# Fitting a nanobody to a Chloroflexota GTP-binding protein

A phenylalanine on a strand near the N-terminus marked the site on the target, a GTP-binding protein from Chloroflexota. In the starting model, side chains from the nanobody's CDR2 loop gathered around its ring.

Target sequence: MEKNNSFQMKICVVGTFAVGKSSLVRRFVENRFDSHYVNTIGATIRQKKLIWDGLSINMNIWDMEDNTDVMHSSYLWEANAFLAVCDLSRLQTIPFLWSNIRQLQIHYPNVPVIVAGNKVDLVKQPRLPLPDDLQESVEAVVLTSAKTGENVYRLFSLMANKMVAPAAVSVY

Starting nanobody: QVQLVESGGGLVQPRGSLRLSCAASGFTISDYAISWYRQAPGKEREMVSTILMRLGQTNYSDSVKGRFTISRDNAKNTVYLHMNSLKPEDTAVYYCNALNPRNRPWGQGTQVTVSS

Folding the sequences together gives this model.
Amino acid sequence: MEKNNSFQMKICVVGTFAVGKSSLVRRFVENRFDSHYVNTIGATIRQKKLIWDGLSINMNIWDMEDNTDVMHSSYLWEANAFLAVCDLSRLQTIPFLWSNIRQLQIHYPNVPVIVAGNKVDLVKQPRLPLPDDLQESVEAVVLTSAKTGENVYRLFSLMANKMVAPAAVSVY
Amino acid sequence: QVQLVESGGGLVQPRGSLRLSCAASGFTISDYAISWYRQAPGKEREMVSTILMRLGQTNYSDSVKGRFTISRDNAKNTVYLHMNSLKPEDTAVYYCNALNPRNRPWGQGTQVTVSS
């Protein structure tokens, strides 16, 4: 029996301290008691298999540690997509998000960046301000709550879809 | 109009080879995942092989692995299915389709018949 019939997708998740990056990834995986994750120095790797339009896709999600110079880490190598996360309830995380996006695009210009504005459950009128150049250059922006689950599955499903049919996805 | 057209089917002897073509018009094939499917009489349509362009990866069903190879020619906007070591059970109508449902009706397919 072949165990390698799944496509492999590597996602690296970046974000500054306490934006809920790890909670977002755990909420998507949903199964805390499966041994589908690996801790390494500087990252936690979690896996989730998706069936997308009849394809089996194994998402390898690298949750990068907050306190390293992540942009120079070899853990970002071979990423198929980046997920950049900010906390919408803490305005100071937004400039760090902009900086992370710019650095990812400089170092990995051919890898799409998807943006999550997390913790929408804590703000009345959630909105993620992006400079015009970033709004045009990122692949998508999704507003999420790891606490309530809002848009979490949609976020990761969008990332998988970008690998299958990048021109066909509408973001609402 | 977005279209995928299958061609290259025919009658072959067992252990023979055949190359099917999936030519795209109205879109750039390198932006999509393309799959080959087949349907034998009285059976459900089954996936045979898929190429995911953005990941640079391919896969195959167990029944064809090691015998069939999926490939592409971006200059001709075409995906191929190279079929070797053909067996009578490979007899089917072969279809290609782009993954994600957007202007992707099934085409007429191309008949492959492996004589017994």

All structures and binding effects described here came from computation, not experiment. Numbering runs sequentially along each chain rather than following an antibody scheme, and that phenylalanine is target F7. Residues belong to the nanobody unless assigned to the target. Each design was built on and compared with the template, the best sequence up to that point.

## CDR2 and the surface around target F7

The first design combined T58I in CDR2 with N100K in CDR3. T58 only grazed target F7, while the backbone of N100 hydrogen-bonded to target D53. Predicted binding was essentially unchanged, and the template was kept. I58 still grazed the ring, and K100 found no lasting partner. Elsewhere, R54 gained a salt bridge to target E139 and L52 left target L55, so gains and losses may have cancelled.

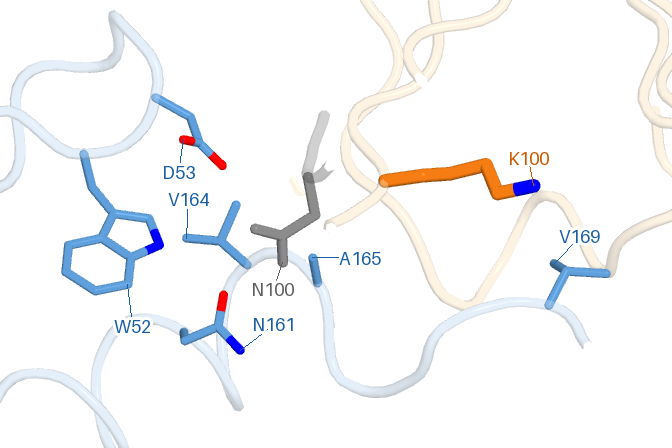
N100K near target W52 and D53, with the old side chain gray, the new one orange and target residues blue. Dashes in these pictures mark polar contacts in a single prediction; some don't hold up in repeat predictions, and the text doesn't count them.

L55Y and L99I changed two leucines: nanobody L55 lay against target N80 and M163, and L99 against the target's own L55. The predicted effect was negative. No reliable binding arrangement emerged, leaving it open whether the larger ring or the relocated branch was responsible.

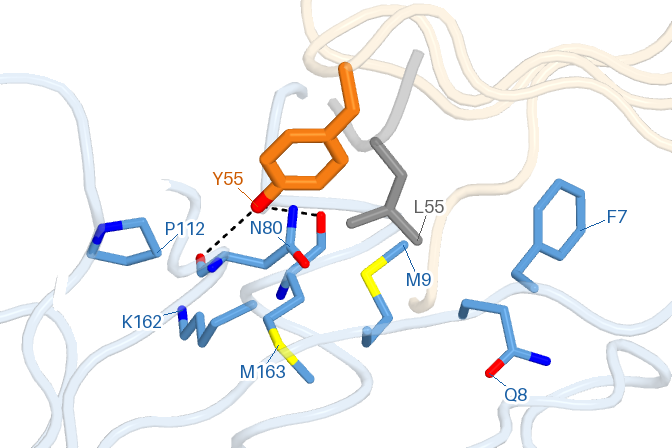
L55Y beside target N80, P112 and M163.

Q57S shortened a glutamine that rested on target F7 and hydrogen-bonded to the backbone of target Q8. Predicted binding was reduced. The new contacts were uncertain, but serine was probably too short to do both jobs.

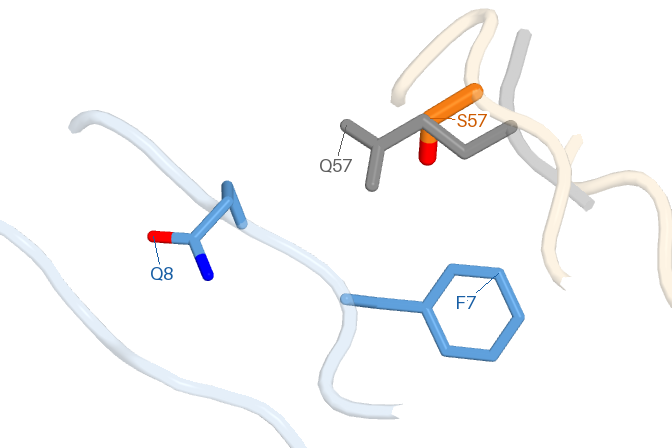
Q57S with target F7 and Q8.

The next design paired L55F, at the contact with target N80 and M163, with P101R, where proline just brushed target D53. It was predicted to be harmful and could not be placed reliably. An aromatic ring may have been too bulky at position 55, although the arginine could also have contributed.

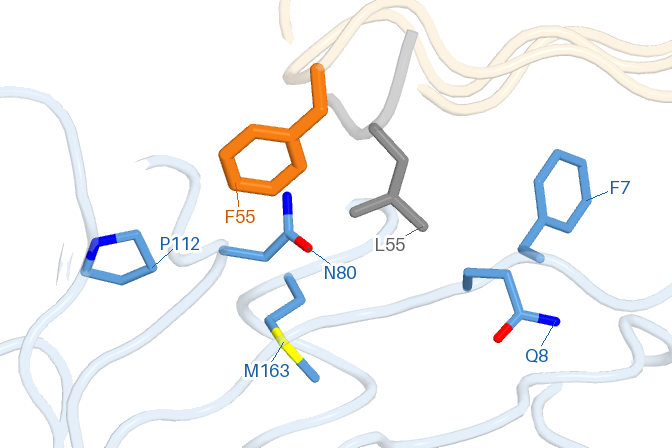
L55F next to target N80 and M163.

L55F was then combined with L52F, replacing a leucine that touched target F7 and L55. Together they were predicted to be very damaging. Without a trustworthy model, crowding by the two rings remained only a plausible explanation.

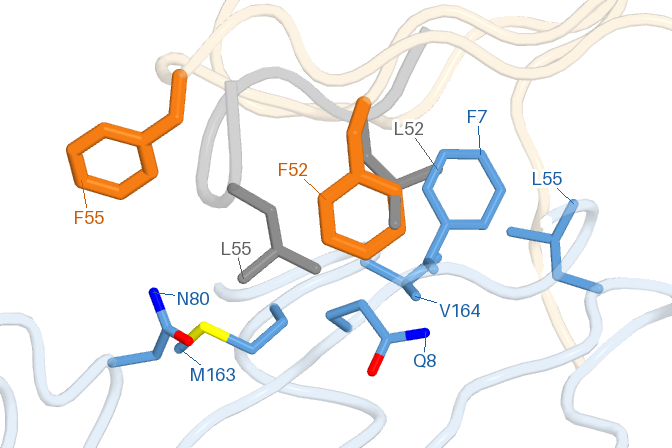
L52F and L55F laid onto the template's pose, near target F7, L55 and M163.

Q57L put a hydrophobic side chain where glutamine had spanned target F7 and Q8. This was predicted to be damaging, with no clear placement. Leucine, unlike serine, has no side-chain hydrogen-bonding group, so the two results suggested a need for both reach and a polar tip.

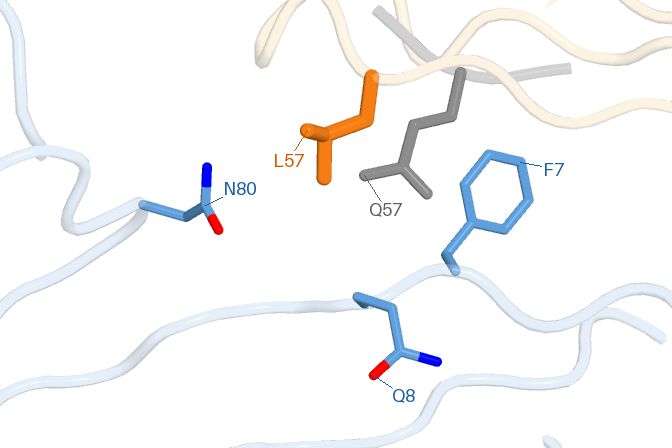
Q57L alongside target F7, Q8 and N80.

L52E introduced a charge at the contact with target F7 and L55, while R104H changed an arginine with no regular partner. Predicted binding was greatly reduced. The geometry was unresolved, but burying a carboxylate against hydrocarbon is costly, making L52E the likelier cause.

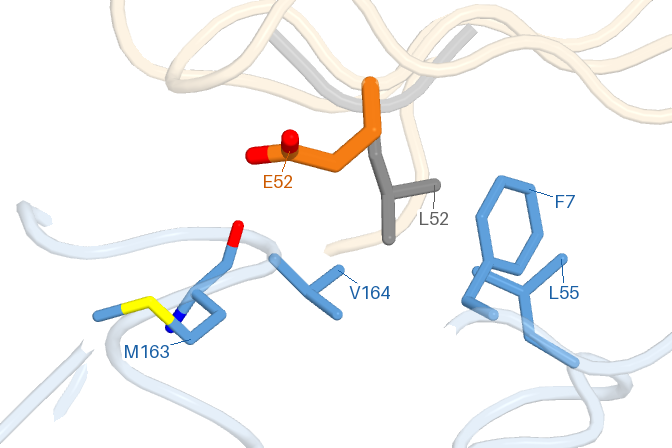
L52E superimposed on the template's pose, with target F7, L55 and V164.

L55V alone trimmed the leucine lying against target N80 and M163. Its predicted effect was negative, and its contacts were uncertain. Valine may have lost leucine's reach while adding an awkward branch beside the backbone.

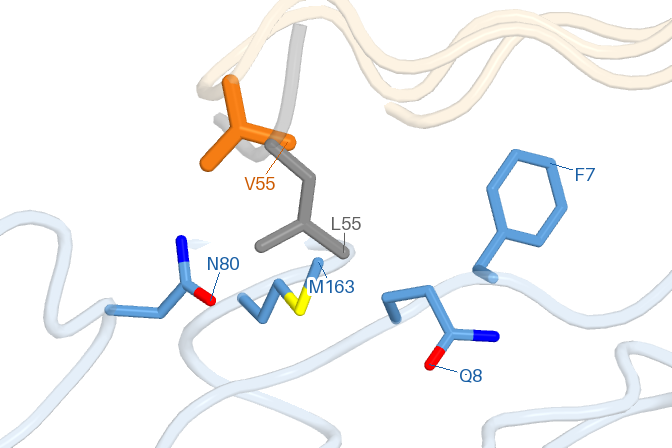
L55V near target Q8, N80 and M163.

## CDR1 and CDR2 along the target's C-terminal helix

R54P removed an arginine that hydrogen-bonded to the backbone of target K162 and leaned on target M163. The substitution was predicted to be severely harmful, and no dependable complex was obtained. Proline cannot donate that hydrogen bond, and its ring may also have distorted CDR2.

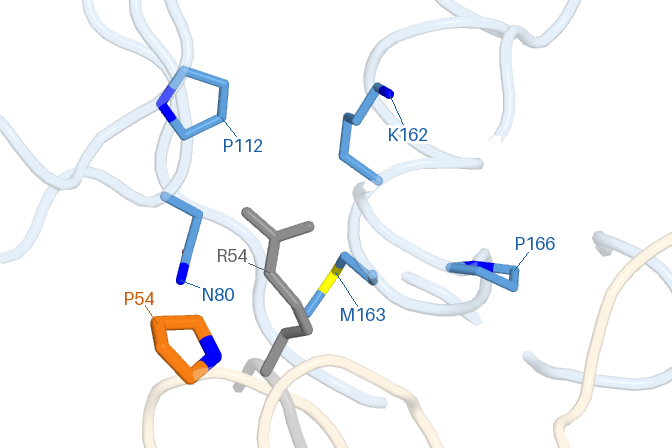
R54P beside target K162, M163 and P166.

In CDR1, Y32K replaced a tyrosine in only glancing contact with target V164. Predicted binding was improved, and this design became the template. K32 had no consistent target partner at this stage, although framework residue M47 now met target L55. These contacts did not clearly explain the gain.

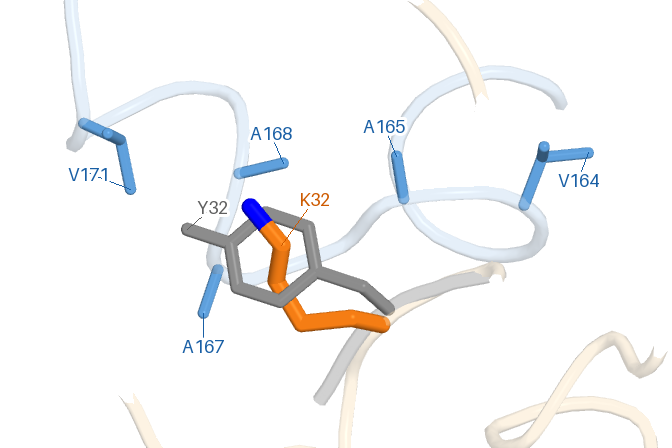
Y32K with target V164, A167 and A168.

A33F and L52Y enlarged an alanine that now barely reached target V164 and a leucine seated against target F7, L55 and V164. The predicted effect was strongly negative. Neither ring could be located with confidence; perhaps there was too little room beside the helix.

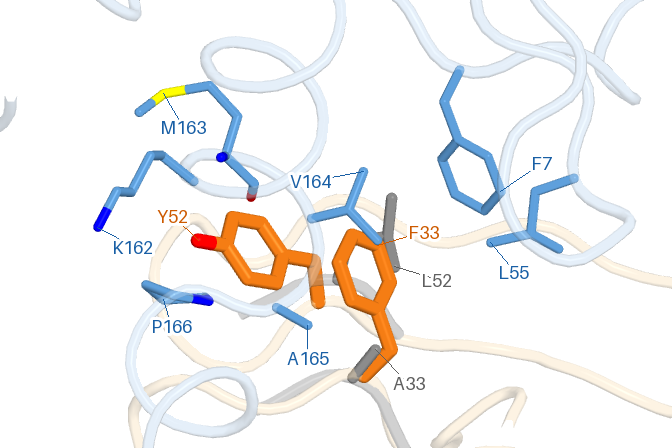
A33F and L52Y laid onto the template's pose, near target F7, L55 and V164.

L55A cut back the leucine touching target N80 and M163, and P101A replaced a proline that by then had no stable contact. The pair was predicted to be advantageous and was carried forward. The nanobody shifted: A55 met target M9, and A101 skimmed target D53 and A168. F27 reached target V169, while N100 gained packing against target W52 and a hydrogen bond to the backbone of target A165. In exchange, L52 lost its packing against target L55, and Q57 against target Q8. A smaller side chain, a more flexible CDR3, or both may have allowed this reseating.

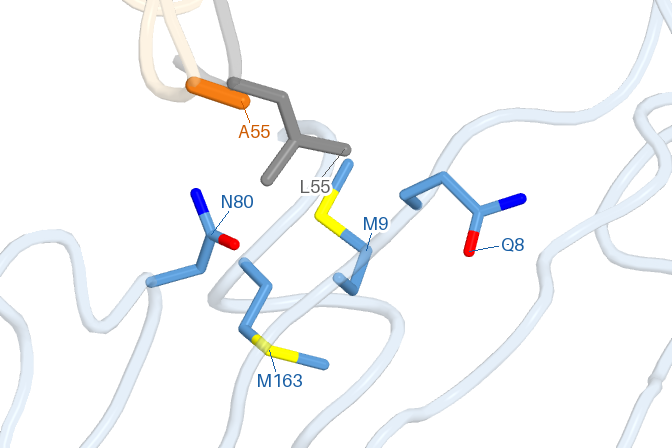
L55A among target M9, N80 and M163.

## The nanobody loops, target W52 and the target's tail

Q57L was next paired with L99I. Q57 still touched target F7 and bonded to the target's Q8 backbone, while L99 lay against target W52, D53 and L55. Predicted binding was sharply reduced, with no convincing arrangement. Losing the glutamine's hydrogen bond probably mattered again, but the share of L99I could not be separated.

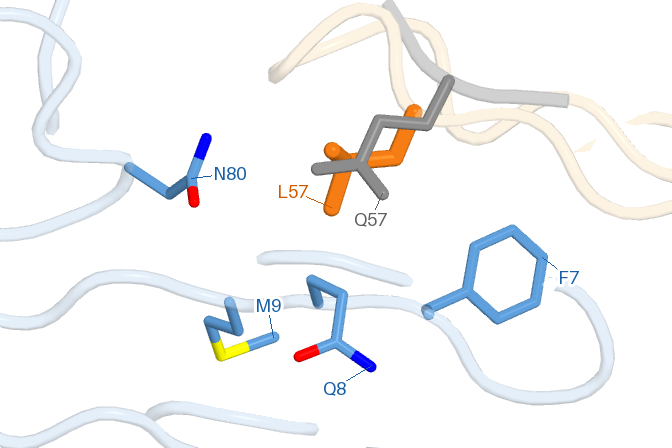
Q57L near target F7, Q8 and M9.

F27E charged a position resting on target V169, and A33L enlarged one that lightly touched target V164 and A165. This design was predicted to be highly damaging. Its structure was uncertain; lost hydrophobic contact at 27 or crowding at 33 could have been responsible.

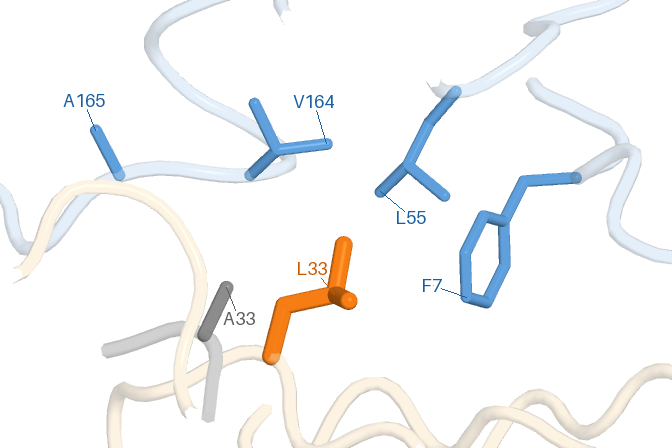
A33L beside target V164 and A165.

N100H altered an asparagine nestled against target W52 and A167. Its side chain hydrogen-bonded to the backbone of target A165, and its backbone to target D53 and A168. The predicted effect was markedly negative, and the nanobody had no secure placement. Lysine had been tolerated here alongside T58I, but that preceded the shift, which apparently created a snug fit for asparagine.

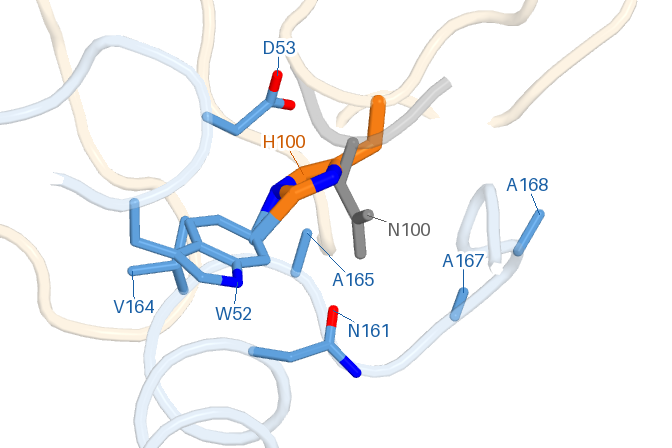
N100H among target W52, D53, A165 and A168.

L52F was tested alone, replacing a leucine now held between target F7 and V164. It was predicted to be very harmful. Although no reliable contacts could be read, this isolated the substitution and suggested that position 52 needed leucine's shape as well as its hydrophobicity.

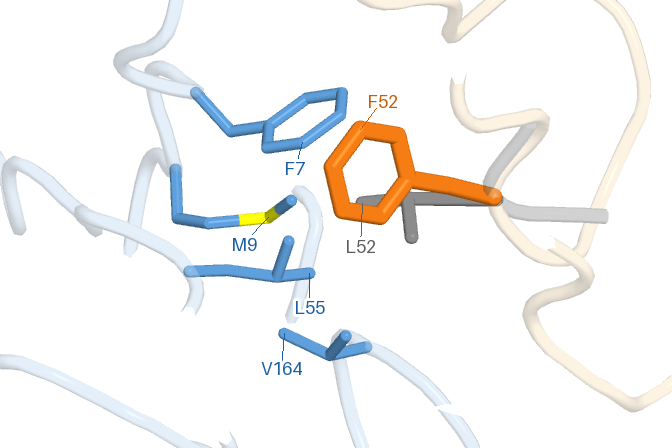
L52F overlaid on the template's pose, with target F7, M9 and V164.

R102Q neutralized an arginine at the fringe of target S170 and V171. The substitution was predicted to be helpful and joined the template. Q102 only grazed target A168, but G26 gained a backbone-to-backbone hydrogen bond with target V171. F27 moved from target V169 to A168, and R54 lost a salt bridge to target E139. The benefit may have been indirect, letting the target's tail settle along CDR1.

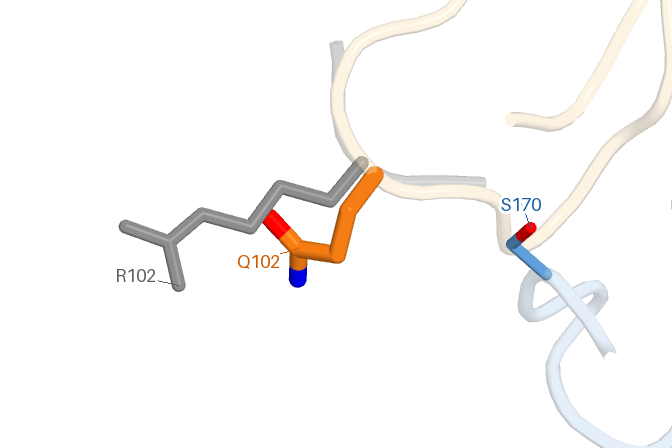
R102Q near target S170.

G26V and A55V placed valines at the glycine bonded to target V171 and the alanine touching target M9. Predicted binding was greatly reduced, and the complex was poorly defined. Valine might have strained the backbone at 26 or, as suspected earlier, fitted awkwardly at 55.

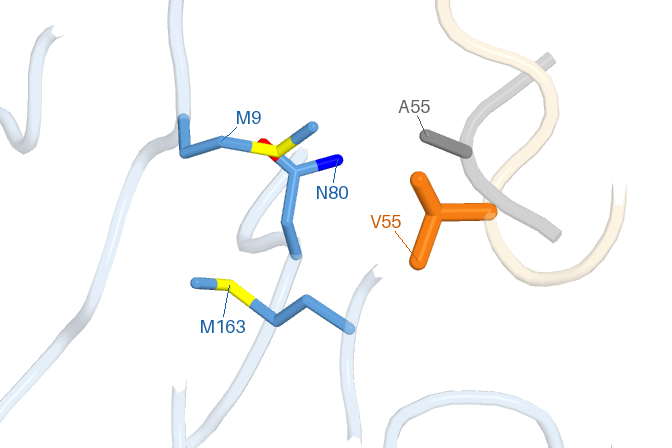
A55V with target M9, N80 and M163.

## The whole interface

The best design carried Y32K, L55A, P101A and R102Q. Its predicted binding was greatly improved over the start, with moderate confidence in the modelled interface.

Final nanobody: QVQLVESGGGLVQPRGSLRLSCAASGFTISDKAISWYRQAPGKEREMVSTILMRAGQTNYSDSVKGRFTISRDNAKNTVYLHMNSLKPEDTAVYYCNALNAQNRPWGQGTQVTVSS

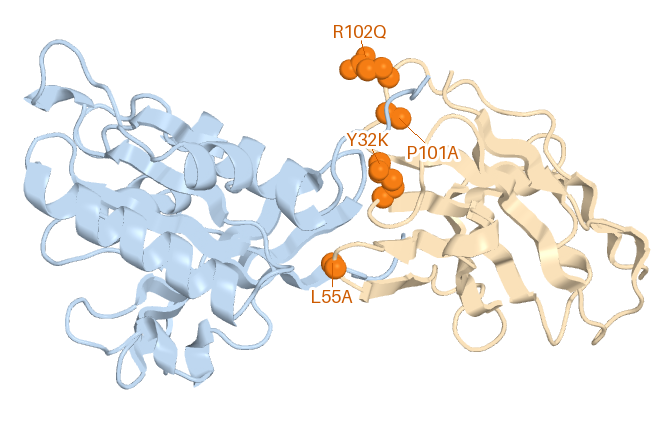
The final complex, with the target pale blue, the nanobody pale orange and the substituted side chains as orange spheres.

The predictions favored a compact, largely hydrophobic center, with M47, T50, L52 and L99 covering target F7, W52, L55 and V164. Around it, they favored polar side chains able to reach the target's backbone: arginine at 54, glutamine at 57, and asparagines at 59 and 100. Positions 47, 50 and 59 were never varied, so their roles rested on modelled contacts alone.

Along the target's tail, the preferred design kept G26 and F27, with neutral glutamine at 102 and lysine at 32, which ultimately lay against target P166, A167 and A168. Alanines at 55 and 101 were favored as a pair.

The predictions argued against phenylalanine at 52, proline at 54, valine at 55, serine or leucine at 57, and histidine at 100. Charge at 52, bulk at 33, rings at 55 and isoleucine at 99 also looked unfavorable, though only in combination with other substitutions. Overall, the models favored preserving the center and its hydrogen bonds while adjusting the rim.